Editing a nanobody against a Barnesiella DUF1573 protein

The target is a DUF1573 domain-containing protein from Barnesiella, possibly just one domain of it.

Target sequence: MKKQLSLLLMLLVSLSLFAGSKGKIAFEATRYDFGYIEESKGVVAHDFEFTNTGKGALIIIDTRSMCGCTASKYSREPIAPGKKGIINVTFDPKGRPGAFRKEIKVYTSAGKSPVKLIVEGVVVPKKQ

The site spans strands carrying I59's neighbours I61, D62 and R64, along with Y107 and T108, and loops carrying K55 to A57, I59 itself, R76 to P78, P81, S109, G111 and K112.

The binder is a 121-residue nanobody with this starting sequence: QVQLQESGGGLVQAGGSLRLSCAASGRTSSIFLMGWYRQAPGKERELVATILSDGDTIYADSVRGRFTIARDNAKNTVYLQMNSLNPEDTAVYYCNAFVQGGNPYLLPRYWGQGTQVTVSS

Co-folded model of the target and the binder:
């Protein structure tokens, strides 16, 4: 009786904490500068590492960019409190000489506002 | 296990409105959050709207101010009110849910079969 009641109480407390707790996303950095990249070198990539600093599960719901020159990949599994994840962002420099700055919006279960990631750099044109 | 059934799609003229419904069945008390995605021909599936476990909502920029997501917990149903529709909203709309299992940090994702929305000019 007492052990069953304690176990039930601990279960109820755990459910309450989970139900009221949210994940929180914290990136080490939200900008990455590729520097000078050659137009002919092909797609470049960078991993934006984050930690779930909240007390509940964190879900990456979607990512969006405004340019077909960028794409992103991410884990579809929930990220537990204290665990890390990545957003892998690629940029295709072909046909895009000059300075660039591209924004990726990351939608998560942590809140209604997306996190903005930025990749930037300078594409050096092909030599003749 | 949770099953999701969308309804309310159809043909509508530009400027019109539609209301999509997603009824959840099965172990519905385990649903963590629900949302809507869409996929237009030749495009990748994209977020439309999500309602979080605390009731907060997330909208794609392209639908903000025109679409409203709401949840009726008594019916285990999520609605998407779509106003001021334009032809670029034409897509198959999918309901989506994350569900709590026995481990509160593992939330499997479930999809409905989709409902077609076609907006004519």
């Amino acid at each position: 009786m007492k052990k069953q009641l304690s176990l039930l109480l601990m279960l109820l407390v755990s459910l309450s904490l989970f139900a009221g707790s949210k994940g929180k996303i914290a990136f080490e950095a939200t900008r990455y500068d590729f520097g000078y990249i050659e137009e002919s070198k092909g797609v470049v990539a960078h991993d934006f590492e984050f930690t779930n600093t909240g007390k509940g599960a964190l879900i990456i719901i979607d990512t969006r960019s405004m340019c077909g020159c960028t794409a992103s990949k991410y884990s579809r599994e929930p990220i537990a409190p204290g665990k890390k994840g990545i957003i892998n962002v690629t940029f295709d420099p072909k046909g895009r000489p000059g300075a660039f700055r591209k924004e990726i919006k990351v939608y998560t279960s942590a809140g209604k506002s997306p996190v903005k990631l930025i990749v930037e750099g300078v594409v050096v044109p092909k030599k003749q | 296990q949770v099953q999701l059934q969308e309804s309310g799609g159809g043909l509508v003229q530009a400027g019109g409105s539609l209301r999509l419904s997603c009824a959840a069945s099965g172990r519905t008390s385990s649903i963590f959050l629900m949302g809507w995605y869409r996929q237009a021909p030749g495009k990748e599936r994209e977020l439309v709207a999500t309602i979080l476990s605390d009731g907060d909502t997330i909208y794609a920029d392209s639908v903000r101010g025109r679409f409203t997501i709401a949840r009726d917990n008594a019916k285990n149903t999520v609605y998407l009110q779509m106003n001021s529709l334009n032809p670029e909203d034409t897509a198959v709309y999918y309901c989506n849910a994350f569900v709590q299992g026995g481990n509160p940090y593992l939330l499997p994702r479930y999809w409905g079969q989709g409902t077609q929305v076609t907006v004519s000019s």

Numbering is sequential along each chain, without an antibody scheme. All structures and outcomes here are model predictions, and experiments might disagree. Each step edits the parent sequence, the best binder so far.

Problem. Imagine a binder that differs from the start only by F32Y and L33F in CDR1, L52R in CDR2 and L106V in CDR3. How would its predicted affinity compare?

Solution. It is lower, so the parent stays. Binder F32 originally rests on target I59, and L52 on target S109 and G111, while L33 and L106 only graze the surface. The variant cannot be placed reliably, so no single edit can be blamed.

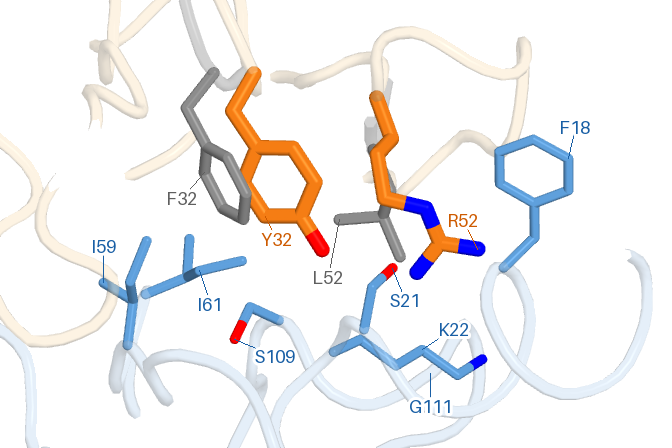
L52R and F32Y near target I59, S109 and G111, with old side chains gray, new ones orange and target residues blue. These views use one predicted model apiece and draw its polar contacts as dashes; the description keeps to bonds found in a majority of the models.

Problem. Is the variant with L52S and D56W, both in CDR2, predicted to bind worse?

Solution. No, better, and it becomes the parent sequence. Serine gives up the leucine's contacts, but where D56 only brushed target K22, tryptophan lies against target I61, G111 and K112. Its broad ring plausibly covers more nonpolar surface, though neither edit is tested alone. The binder shifts, and its Y59 gains a backbone hydrogen bond to target R64.

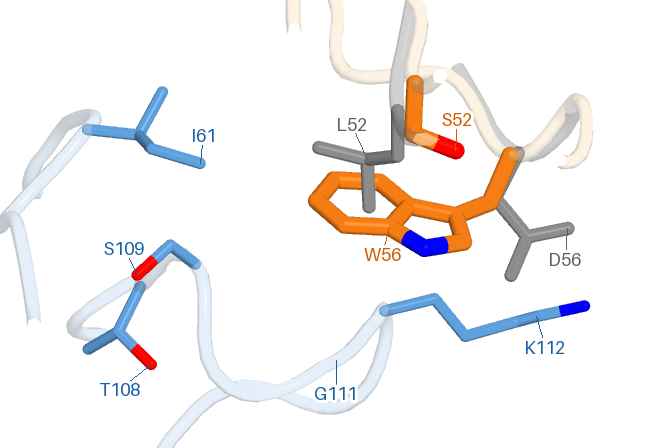
D56W and L52S near target I61, G111 and K112, with the old binder laid onto the new pose.

Problem. Do the CDR3 edits F98Y, P108R and R109L reduce predicted affinity?

Solution. No, it seems to increase, and all three are carried forward. Binder F98 touched target I59; tyrosine also reaches target R76 and P78 and hydrogen-bonds to the R76 backbone. L109 trades the arginine's bond to that backbone for packing against target R76 and E77, while R108 makes no lasting contact. Framework Y37 and R45 also engage target R76, so a closer fit around that loop may explain the shared gain.

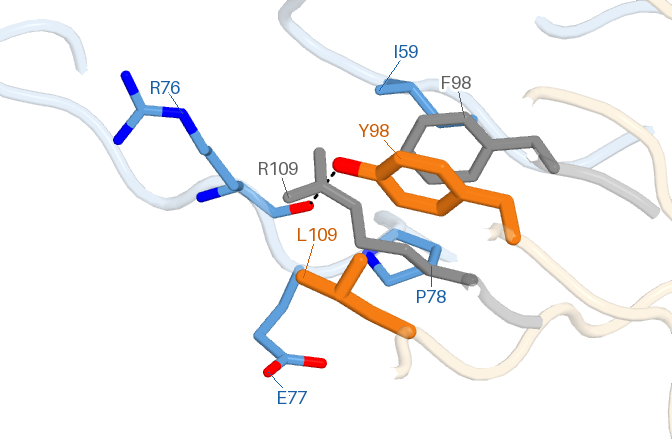
F98Y and R109L beside target I59, R76, E77 and P78.

Problem. Does Y59K in CDR2 render the binder less effective in the model?

Solution. No, about equally effective, and the parent stays. Both residues hydrogen-bond to target R64 through their backbone, which probably explains why the side chain matters little.

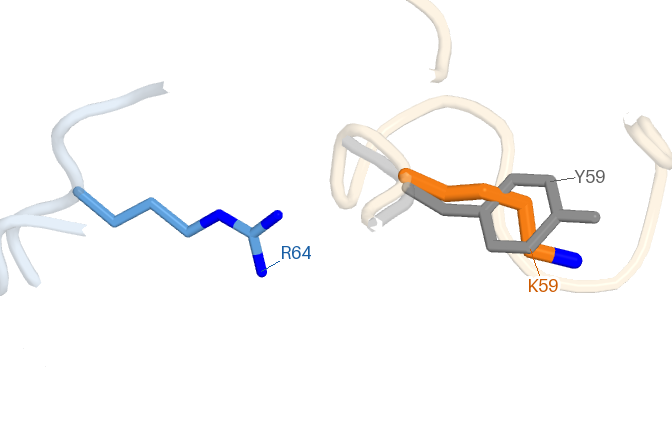
Y59K beside target R64.

Problem. Picture the parent with S52L and I58Y in CDR2, and Y98F and L107F in CDR3. How would its computed affinity compare?

Solution. It is far lower, and the edits are dropped. Y98F removes the hydroxyl that likely bonds to target R76. Bulkier rings replace binder I58, which sat against target I61 and Y107, and L107, which sat against target A57 and P78. Lost bonding or crowding could contribute, but there is no dependable pose to tell.

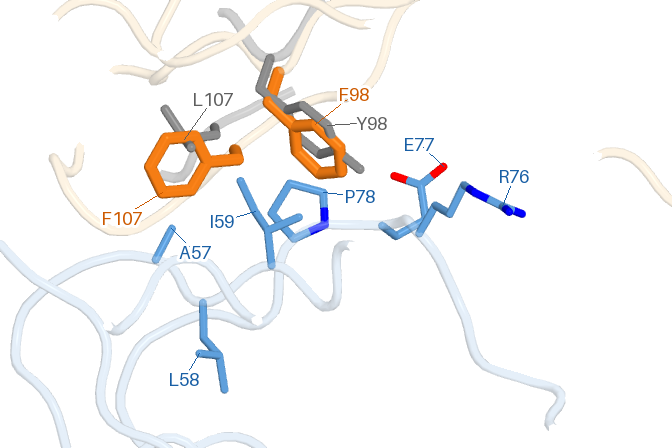
Y98F and L107F near target A57, I59, R76 and P78, with the variant laid onto the earlier pose.

Problem. Is the Y105Q variant, edited in CDR3, expected to bind worse?

Solution. No, better, and it takes over as parent. The tyrosine only skimmed target K55 to A57 and P81. Glutamine settles against P81 and hydrogen-bonds to the K55 backbone, suggesting that a slimmer, flexible polar side chain suits this spot.

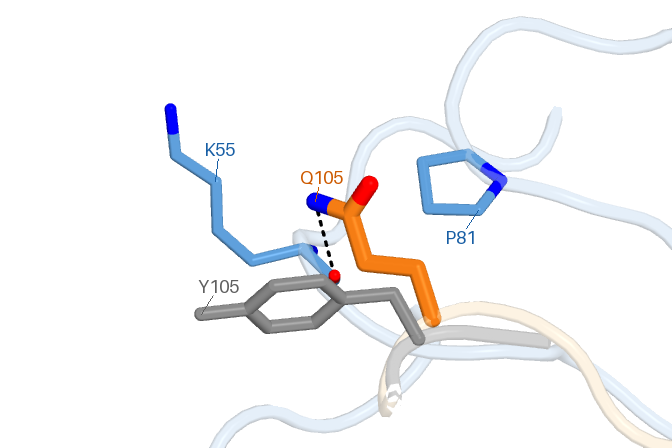
Y105Q beside target K55 and P81.

Problem. Do I58L and Y59E in CDR2, with Y98W and L106A in CDR3, reduce modelled affinity?

Solution. No, it seems steady, and the parent is retained. Binder L58 and E59 preserve their predecessors' contacts, and A106 loses only a faint one. W98 still covers target I59 and P78 but lacks the bond to R76. The pose shifts and binder D54 gains a salt bridge to target K22, so gains may offset losses.

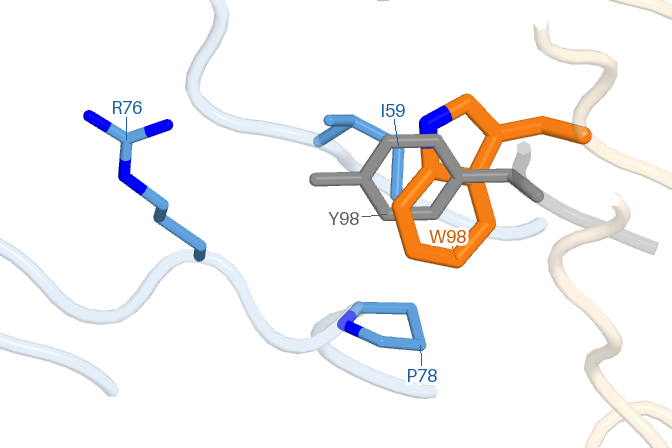
Y98W beside target I59, R76 and P78.

Problem. Does L107Y in CDR3 make the binder less effective by prediction?

Solution. Yes, less effective, so leucine stays. Both side chains meet target A57 and P78, but binder T50 loses touch with target I61. The larger ring may disturb the fit elsewhere without adding a partner.

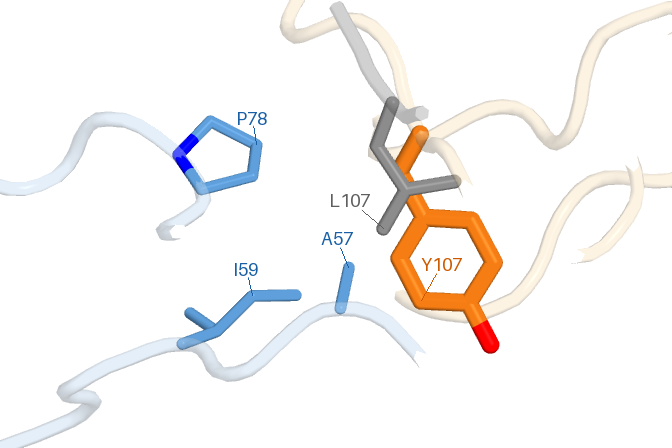
L107Y beside target A57, I59 and P78.

Problem. Suppose the parent receives I58V and Y59P in CDR2 and Y98G in CDR3. How would predicted affinity compare?

Solution. It is far lower, and the parent stands. No trustworthy pose emerges. Valine shortens a side chain resting on target I61, proline lacks the backbone NH that may serve the bond to target R64, and glycine removes the ring covering target I59 and P78. Any of these could matter.

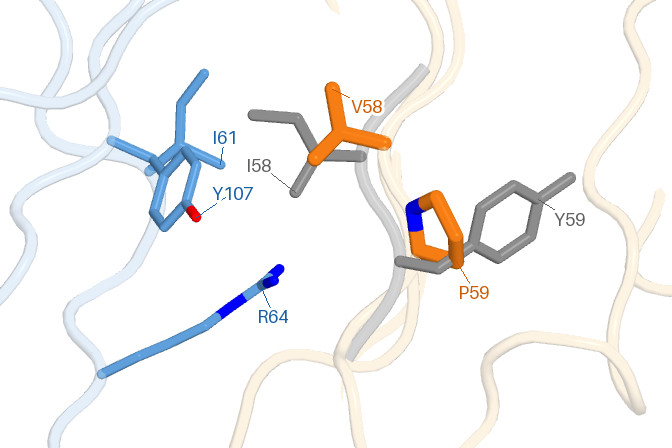
I58V and Y59P near target I61, R64 and Y107, with the variant laid onto the earlier pose.

Problem. Is the variant with W56S in CDR2, plus Y98A and L109A in CDR3, predicted to bind worse?

Solution. Yes, far worse, and it is discarded. The edits shrink binder W56, which lay on target I61, S109 and K112, and both side chains they touch along target R76 to P78. Losing so much packing plausibly explains why the model cannot settle on a pose.

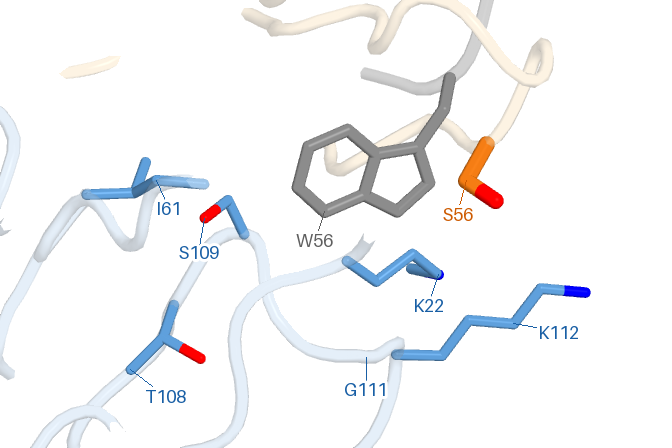
W56S near target I61, S109, G111 and K112.

Problem. Do S29F in CDR1, S52N and D54E in CDR2, and N103L in CDR3 reduce computed affinity?

Solution. No, it seems to increase, and all four enter the parent sequence. None of these positions holds steady contact with the target before or after. Binder Q105 gains packing against target G56 but loses its bond to K55, while binder W56 leaves target I61 and binder I58 leaves target Y107. The contacts do not explain the gain.

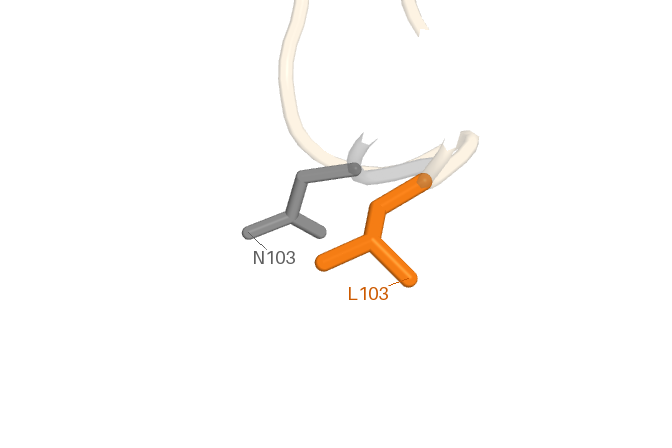
N103L, with no target residue close enough to draw.

Problem. Does Y98H in CDR3 render the binder less effective in the model?

Solution. Yes, far less effective, so tyrosine stays. Histidine keeps the bond to the target R76 backbone and the contacts with I59 and P78, but no longer packs against R76. The binder shifts, and its Q105 leaves target G56. The hydrogen bond alone seems insufficient; the smaller, more polar ring may fill this space poorly.

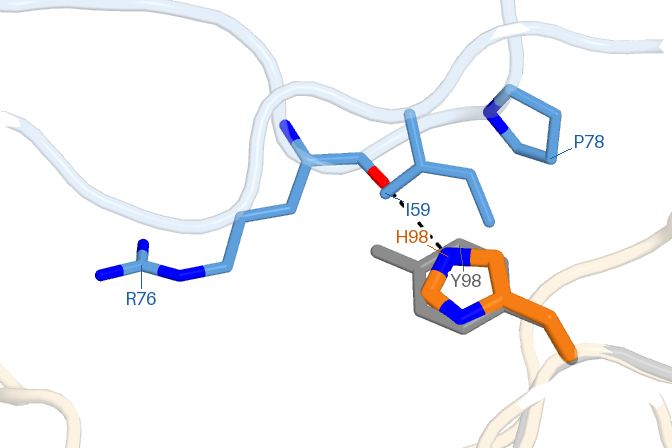
Y98H beside target I59, R76 and P78.

Problem. Imagine the parent with Y59D in CDR2 and Y98P, P104A and L107W in CDR3. How would its expected affinity compare?

Solution. It is lower, and nothing is carried forward. Binder D59 keeps the backbone bond, and A104, like the proline, has no steady contact. P98 retains only target I59, W107 loses I59, and binder Q105 leaves target G56 and P81. New contacts, including a salt bridge from binder E54 to target K22, apparently do not make up for the looser CDR3.

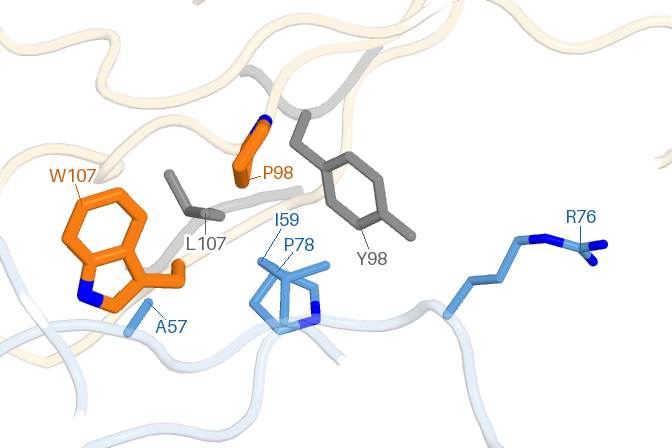
L107W and Y98P near target A57, I59, R76 and P78.

Problem. Is the L109Y variant, edited in CDR3, predicted to bind worse?

Solution. Yes, worse, and the parent remains. Tyrosine hydrogen-bonds to target E77 and reaches P78, but gives up the leucine's packing against R76, and binder Q105 leaves target G56. The lost packing may be worth more than a polar bond that must compete with water.

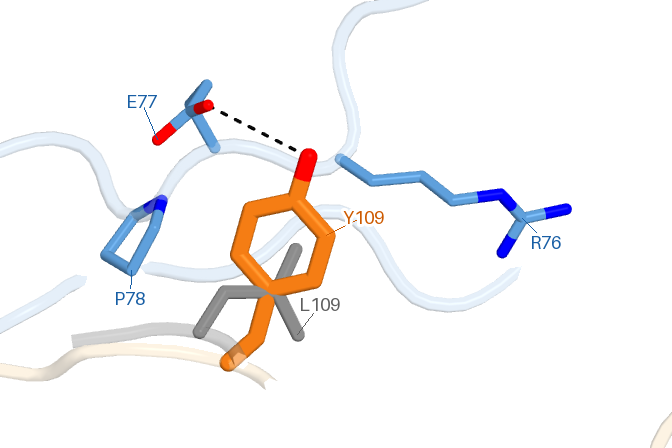
L109Y beside target R76, E77 and P78.

Problem. Do T50Q and Y59L in CDR2, with Y98F and L109F in CDR3, reduce predicted affinity?

Solution. Yes, it seems to fall steeply, and the edits are rejected. Glutamine lengthens a side chain already against target I61, while the phenylalanines alter two partners of target R76. Without a reliable pose, the causes cannot be separated.

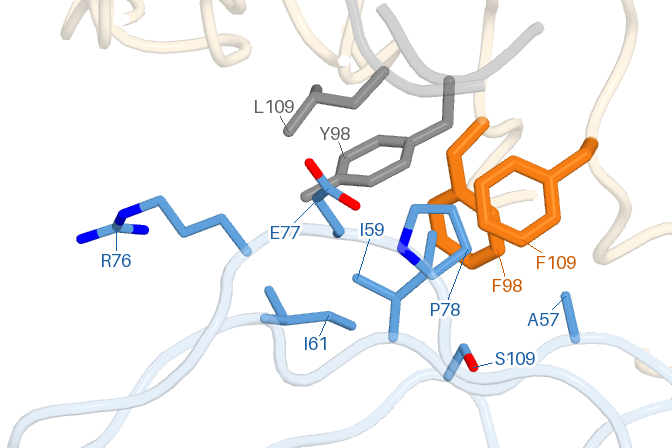
Y98F and L109F near target I59, R76, E77 and P78.

The best design comes from the step with S29F, S52N, D54E and N103L. It is predicted to bind far better than the start, with a confidently modelled interface.

Final sequence: QVQLQESGGGLVQAGGSLRLSCAASGRTFSIFLMGWYRQAPGKERELVATINSEGWTIYADSVRGRFTIARDNAKNTVYLQMNSLNPEDTAVYYCNAYVQGGLPQLLRLYWGQGTQVTVSS

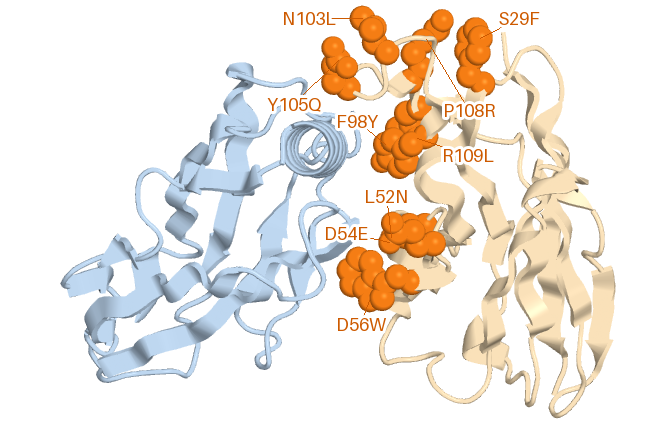
The final complex, with the target pale blue, the binder pale orange and side chains that differ from the start as orange spheres.

The predictions favor a binder that covers target I59 and the R76 to P78 loop. Tyrosine at binder position 98 supplies both packing and a bond to the target backbone, and tryptophan is tolerated in one combination. Leucines at 107 and 109 pack alongside it, and glutamine at 105 fits against target G56 and P81.

Elsewhere, binder F32, L33, T50 and I58 cover target I59 and I61, framework D61 forms a salt bridge with target R64, and tryptophan at 56, though never tested alone, offers a broad ring to target G111 and K112. Binder position 59 works through its backbone and accepts lysine.

The predictions argue against histidine at 98 and tyrosine at 107 or 109. Less certainly, since the edits come in groups, they discourage small residues or phenylalanine at 98, proline at 59, and shrinking 56 and 109.